A nanobody against a lipocalin-like protein from Flavobacteriaceae

The surface this nanobody covers is a patch of beta strands and a short adjoining loop on a lipocalin-like domain-containing protein from Flavobacteriaceae, where nonpolar side chains lie among charged ones. Every structure here, and the effect of every mutation, is inferred by computation rather than measured.

The target sequence is: MKKLLLLLTISLTMSCNDSKYAEAIVGEWECVSWIDTASSKEKCNNNAYFSFKKDMTYTSKVGAQETNGIYKIVDGVLYSTPKDKLEIAVEINTLNADTLSFTMSRSGNEEILTLIKKK

The starting nanobody is: QVQLVESGGGSVQAGGSLRLSCAASGSIGSIEAMAWFRQAPGKGREGVAVIFRGYASYDAVKGRFTISQDNAKNTLYLQMNSLKPEDTAMYYCAALVKFGGWIRLGDADEYDYWGQGTQVTVSS

Computed backbone of the complex, before any changes:
């Protein structure tokens, strides 16, 4: 039900939201909160950064992982493709003029990563 | 509960072609992605191609290999053209059943089910 409702609203709003997301995501994004919801442990401490350009190129640092390549947004999913490597797919939870967030499940734990656009 | 069975491997000369198949059975309605990985002797298992939500992605084999699927037969294919000796490896089919919001589609650790592999050997 939530999954089906999410697919319906994502499909309808994804068509409109994909264009808005493509404009809104351009810029540099710094971590402001990275919470493991089970432990409430804050992980932000300079461990997440994203840069998205109008030419559809990106750079990112998430934990120890640094990547760069091309990106696209389709149906609310950010696809980042490092050169000559398979895609990284990330579901967008929130994206507006100043906030970008992802909700992810890792090893049975839910994490919420929130970034704010650098001015 | 997903079973994956690869077939179509074998020996070919450089420049040749092979088509790999991966038959999926069991609880296949839950599959979010299907991928081909390969492992050369002395190397780690690396992602080659994936289909995730209807979209294909490739590593350095782009242009020579084509991933496809037949939903009616629940079968994933890898058409391999212009084969080179460096393509020699054990090829594995893998399936991902849960998208947790952040997935590295080329990372073997993300995949839940694996076939036993099919050997591809390319001689010069």
């Amino acid at each position: 039900m939530k999954k089906l409702l999410l697919l319906l609203t994502i499909s309808l709003t994804m068509s409109c939201n994909d264009s808005k997301y493509a404009e809104a995501i351009v810029g540099e994004w710094e971590c402001v909160s990275w919470i493991d919801t089970a432990s409430s442990k804050e992980k932000c401490n300079n461990n997440a950064y994203f840069s998205f350009k109008k030419d559809m190129t990106y750079t990112s640092k998430v934990g120890a992982q640094e990547t760069n390549g091309i990106y696209k947004i389709v149906d609310g999913v950010l696809y980042s493709t490092p050169k000559d490597k398979l895609e990284i797919a990330v579901e967008i939870n929130t994206l507006n003029a100043d906030t970008l967030s992802f909700t992810m499940s890792r090893s049975g734990n839910e994490e919420i990563l929130t970034l704010i656009k650098k001015k | 509960q997903v079973q994956l069975v690869e077939s179509g491997g074998g020996s070919v000369q450089a420049g040749g072609s092979l088509r790999l198949s991966c038959a999926a059975s069991g609880s296949i309605g839950s599959i979010e992605a299907m991928a081909w990985f390969r492992q050369a002797p002395g190397k780690g298992r690396e992602g080659v191609a994936v289909i995730f939500r209807g979209y294909a992605s490739y590593d350095a084999v782009k242009g020579r290999f084509t991933i496809s699927q037949d939903n009616a037969k629940n079968t994933l294919y890898l058409q391999m053209n212009s084969l080179k000796p460096e393509d020699t490896a054990m090829y594995y089919c893998a399936a991902l059943v849960k998208f947790g919001g952040w997935i590295r589609l080329g990372d073997a650790d993300e995949y839940d089910y694996w076939g036993q592999g099919t050997q591809v050997t390319v001689s010069s």

Residues are numbered sequentially along each chain, not by an antibody convention. In the starting model, the binder's CDR3 runs alongside target residues E87 to E91, forming backbone hydrogen bonds, while its CDR2 rests against target V74, Y79, E87 and A89.

Round 1 changes I to W at position 103, in CDR3, and the resulting complex is likely much looser than the starting one. Tryptophan keeps the backbone hydrogen bond to target A89 and adds packing against A89 and E91, while binder F99 loses its contact with A89. The large ring may crowd its neighbour, although the contacts alone do not explain so large a loss.

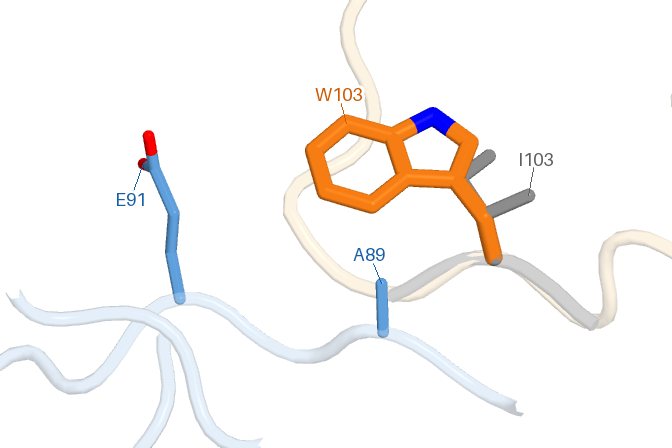
I to W at position 103 is shown beside target A89 and E91, with the old side chain gray, the new one orange and target residues blue. In every panel, a dashed line is a polar contact in that particular model; only those that persist from model to model count as bonds in the text.

Round 2 combines G to F at position 101 with I to F at position 103, which on this prediction would make binding far weaker. The original residues form backbone hydrogen bonds with target E91 and A89 respectively, and the variant has no reliable placement. Two rings may be too bulky where the chains run so close, but their effects cannot be separated.

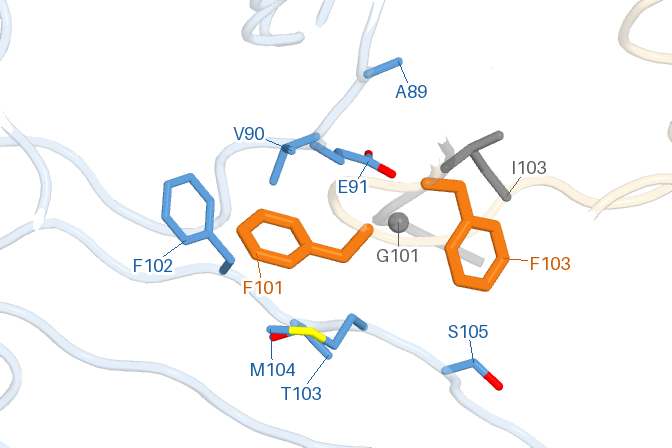
G to F at position 101 and I to F at position 103 are laid onto the earlier pose, near target A89 to E91 and F102 to S105.

For F to G at position 99, in round 3, the predicted change in binding is a large decrease. The CDR3 phenylalanine lies against target A89 and E91, whereas glycine only grazes target S105. The binder shifts and its G100 loses a backbone hydrogen bond to S105, suggesting that the ring helps position the loop.

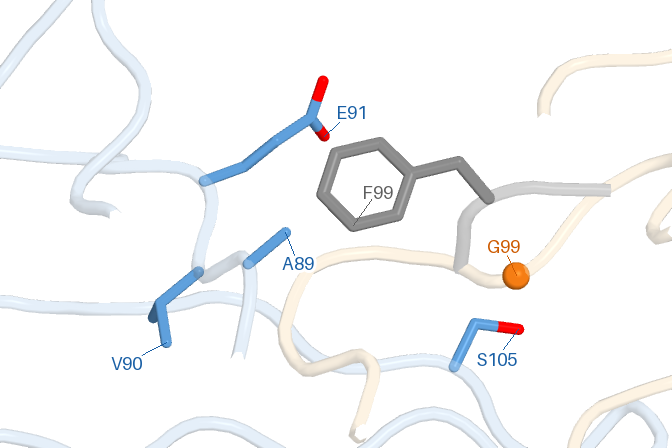
F to G at position 99 is shown with target A89, V90, E91 and S105.

When round 4 introduces L to D at position 105, modelled binding declines sharply. This CDR3 leucine rests on target E87 and hydrogen bonds with its backbone; with aspartate, the binder cannot be placed with confidence. A negative charge beside that glutamate is a plausible cause.

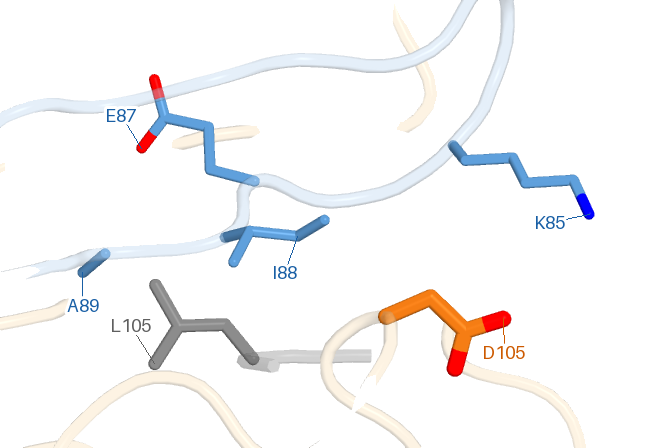
L to D at position 105 is laid onto the earlier pose, beside target K85, E87, I88 and A89.

Round 5 pairs I to Y at position 103 with R to K at position 104, giving a complex that is likely far looser. Tyrosine keeps the backbone bond to target A89, but lysine gives up arginine's packing on target I88 and merely brushes E87. As in round 1, a ring at 103 coincides with binder F99 losing touch with A89.

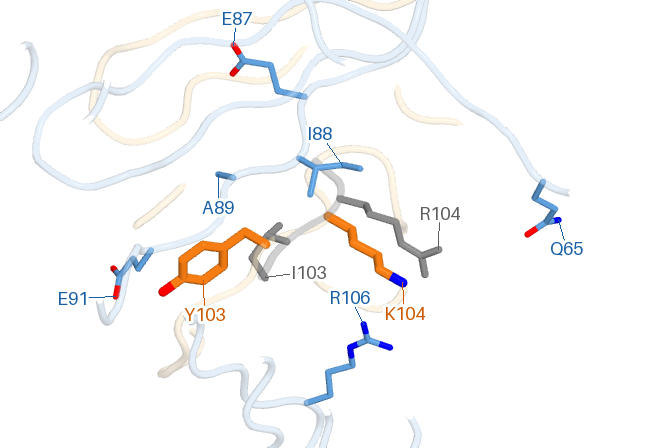
I to Y at position 103 and R to K at position 104 are shown with target E87, I88, A89 and E91.

Round 6 makes R to K at position 104 alone, which on this prediction would leave binding about the same. Either long, positive side chain lies against target I88. The loss in round 5 therefore points to the tyrosine, alone or in combination. The starting sequence remains the best design so far.

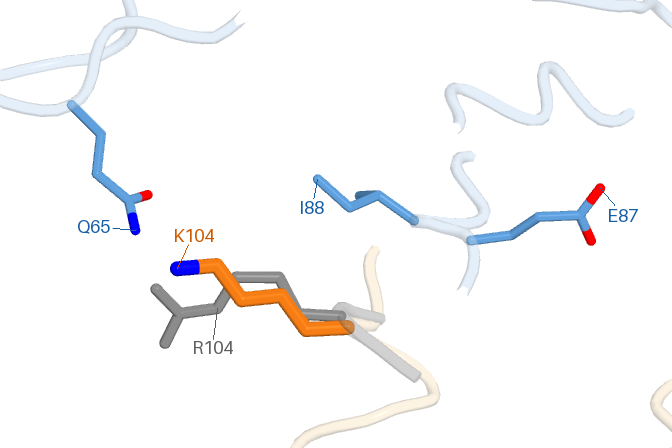
R to K at position 104 is shown with target Q65, E87 and I88.

For Y to H at position 58 together with G to D at position 106, in round 7, the computed change in binding is a decrease. Position 58, in CDR2, hardly reaches the target with either residue. In CDR3, aspartate settles against target L86, which glycine only skims, while binder S57 loses its hydrogen bond and packing with target E87. That loss may matter, but neither mutation can be singled out.

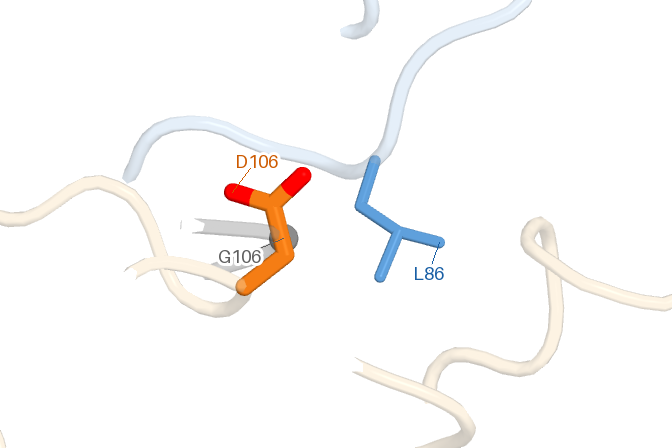
G to D at position 106 is shown beside target L86.

When round 8 introduces D to Y at position 59, in CDR2, predicted binding improves, and this becomes the best design so far. Aspartate makes only glancing contact with target D84, K85 and L86, and tyrosine does no more with E87, so the benefit seems indirect. Binder F52 gains packing on target V77, binder Y55 reaches target K72, and binder R53 forms a salt bridge with target E91, although binder S57 and F99 lose contacts. The same salt bridge appears in rounds 1, 3 and 5, so it is no guarantee of a gain.

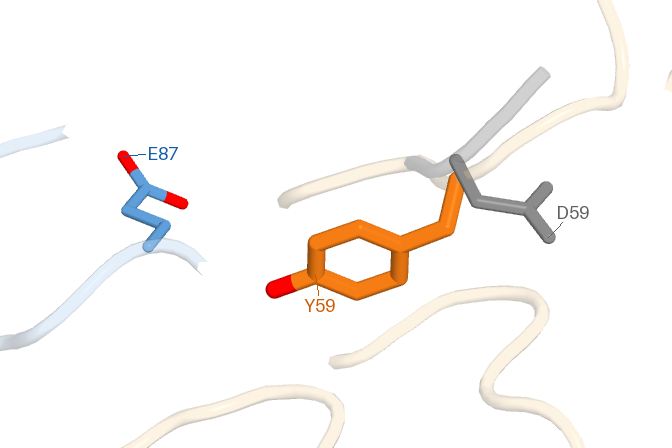
D to Y at position 59 is shown near target E87, with the old binder laid onto the new pose.

Round 9 changes F to L at position 99, and the complex is likely much looser than with the best design so far. Phenylalanine lies against target E91, while the leucine variant finds no dependable pose. Since glycine also fares badly, the position appears to need the broad, flat ring.

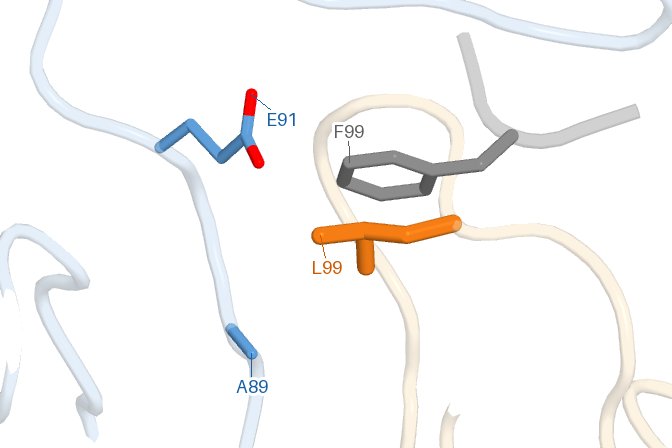
F to L at position 99 is shown with target A89 and E91.

Round 10 combines F to L at position 52 with I to D at position 103, which on this prediction would weaken binding greatly. Binder F52 covers target V77, Y79 and A89, and binder I103 pairs with the backbone of A89; the variant's placement is uncertain. Reduced cover of this nonpolar patch, or a charge in a strand-like segment that suits isoleucine, could be responsible.

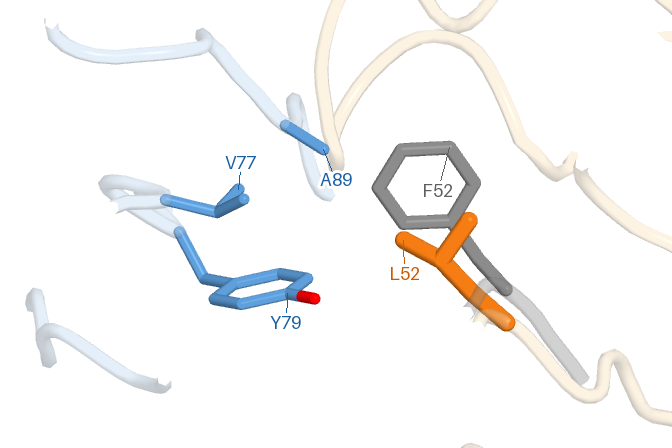
F to L at position 52 is laid onto the earlier pose, against target V77, Y79 and A89.

For G to R at position 101, in round 11, the expected change in binding is a large decrease. Glycine hydrogen bonds with the backbone of target E91, and with arginine no convincing arrangement emerges. Such a close approach may leave no room for a side chain.

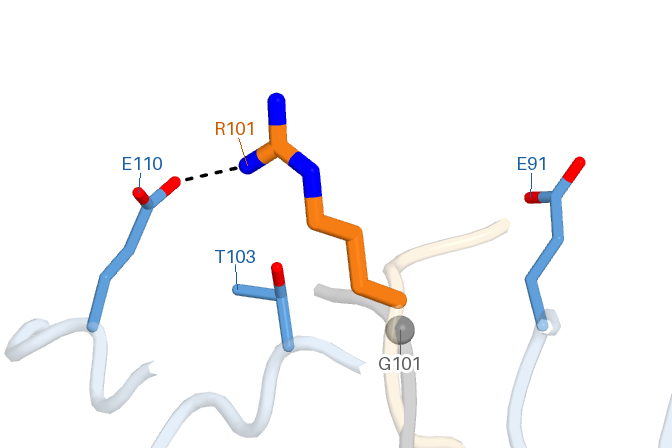
G to R at position 101 is shown with target E91, T103 and E110.

When round 12 introduces W to I at position 102, in CDR3, modelled binding improves, and the mutation is carried forward alongside Y59. Tryptophan by now sits against target I88, V90, M104 and R106, and isoleucine touches the same residues. The contacts do not explain the gain, though a compact, beta-branched residue may fit this largely nonpolar site with less strain.

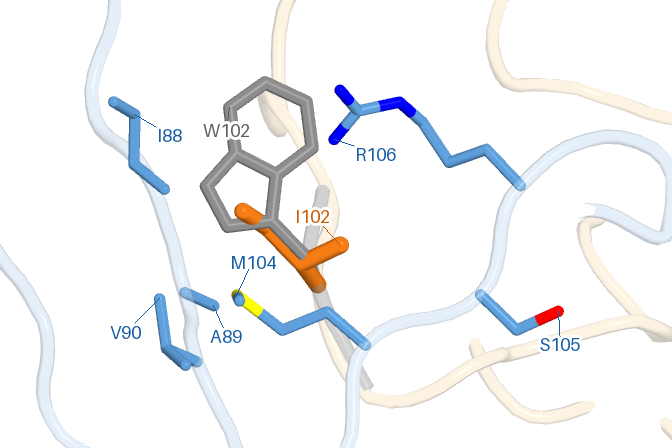
W to I at position 102 is shown among target I88, V90, M104 and R106.

Round 13 changes G to L at position 101, and the complex is likely far looser. The glycine's backbone pairing with target E91 again gives way to an unreliable pose. Leucine and arginine differ greatly in chemistry, so the shared problem is probably bulk, or the loss of a backbone shape that glycine permits.

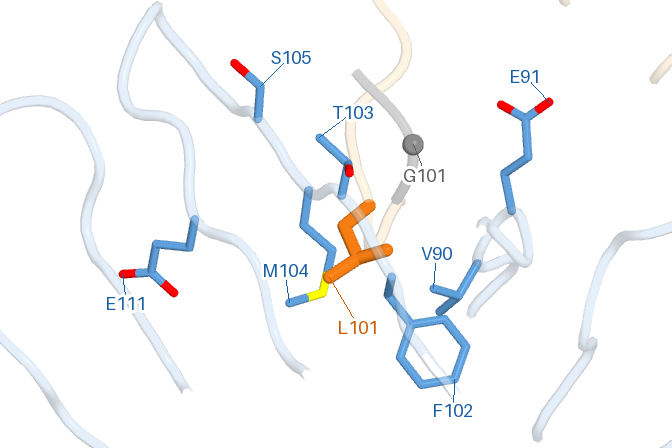
G to L at position 101 is laid onto the earlier pose, near target V90, E91 and F102 to S105.

Round 14 makes I to S at position 102, which on this prediction would make binding weaker. Serine still touches target V90 and M104 and adds a hydrogen bond to the backbone of S105, but it no longer reaches I88 or R106. The polar bond apparently does not repay the lost packing.

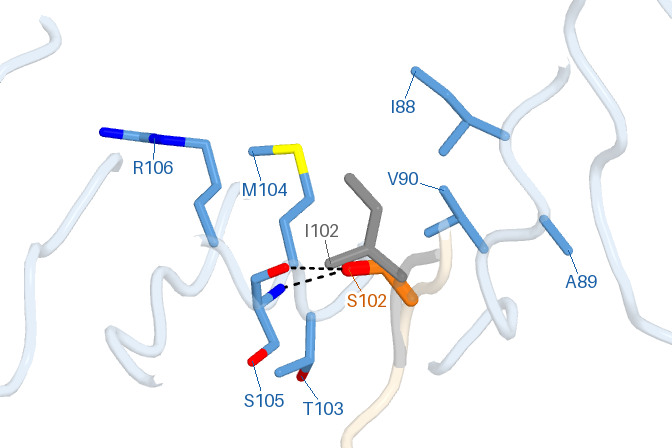
I to S at position 102 is shown with target I88, V90, M104, S105 and R106.

For I to L at position 102, in round 15, the predicted change in binding is a decrease. Leucine keeps contact with target I88, V90 and M104 but loses R106. The two side chains are isomers, so shape seems to count here as well as nonpolar character.

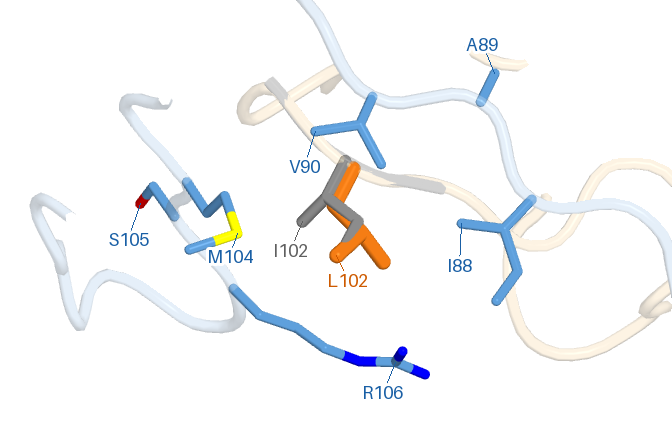
I to L at position 102 is shown with target I88, V90, M104 and R106.

When round 16 introduces Y to D at position 59 and R to T at position 104, computed binding improves, giving a new best design so far. Position 59 returns to its starting residue and remains at the fringe, grazing target L86 instead of E87. Binder R104 at this stage lies close to the like charge of target R106, whereas threonine hydrogen bonds to that arginine and rests on target L86. Relief of repulsion is a reasonable inference, consistent with the neutral result for the equally positive lysine, but threonine is never tested alone.

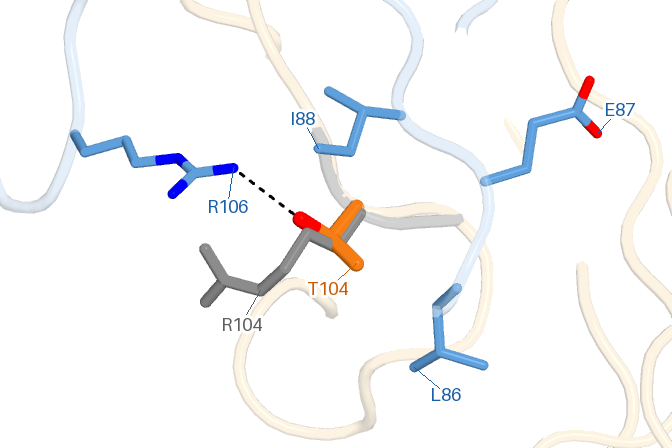
R to T at position 104 is shown with target L86, E87, I88 and R106.

Round 17 pairs L to W at position 105 with D to L at position 107, both in CDR3, and the complex is likely much looser. Tryptophan keeps leucine's contacts with target Y79, E87 and A89, and the new L107 lies against target L86, which aspartate scarcely reaches. However, binder F52 loses target A89, and binder Y55 loses its hydrogen bond and packing with target E87. The larger ring may push CDR2 aside, though either mutation could contribute.

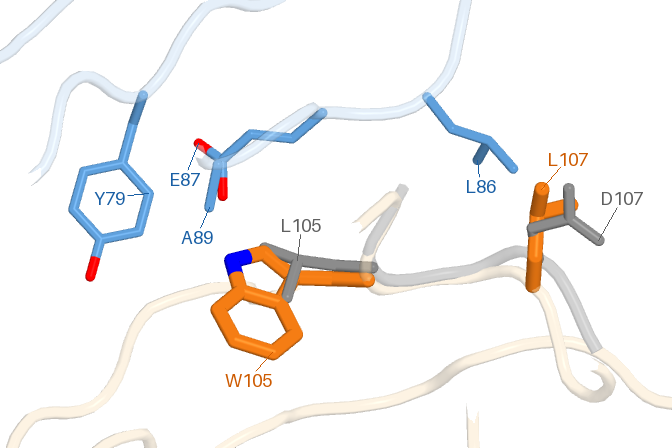
L to W at position 105 and D to L at position 107 are shown with target Y79, L86, E87 and A89.

The best design overall comes from round 16. It differs from the start only by W to I at position 102 and R to T at position 104, has a confidently modelled interface, and is predicted to bind far better.

Its sequence is: QVQLVESGGGSVQAGGSLRLSCAASGSIGSIEAMAWFRQAPGKGREGVAVIFRGYASYDAVKGRFTISQDNAKNTLYLQMNSLKPEDTAMYYCAALVKFGGIITLGDADEYDYWGQGTQVTVSS

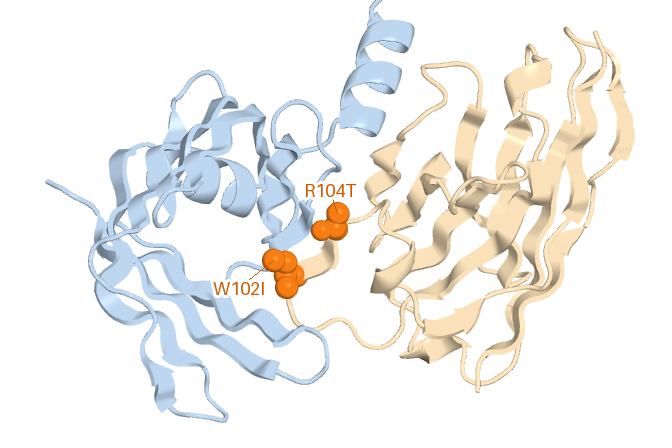
The whole final complex is shown with the target pale blue, the binder pale orange and the side chains that differ from the start as orange spheres.

For this target, the predictions favor a CDR3 that pairs backbone to backbone, with binder G100, G101, I103 and L105 bonding to target S105, E91, A89 and E87 respectively. Along that loop they favor phenylalanine at 99, glycine at 101, isoleucine at 102 against target I88, V90 and M104, and moderately sized aliphatic residues at 103 and 105. A small, neutral hydrogen-bonding residue appears to suit position 104 beside target R106, which also forms a salt bridge with binder E110. In the favored CDR2, F52 and Y55 cover the patch around target Y79, Y55 and S57 hydrogen bond to target E87, and R53 pairs with target E91.

The predictions disfavor a bulky side chain at 101, loss of the ring at 99, serine or leucine in place of isoleucine at 102, and an acid at 105. They also disfavor aromatic bulk at 103 and possibly at 105, where a residue can keep its own contacts while its neighbours lose theirs.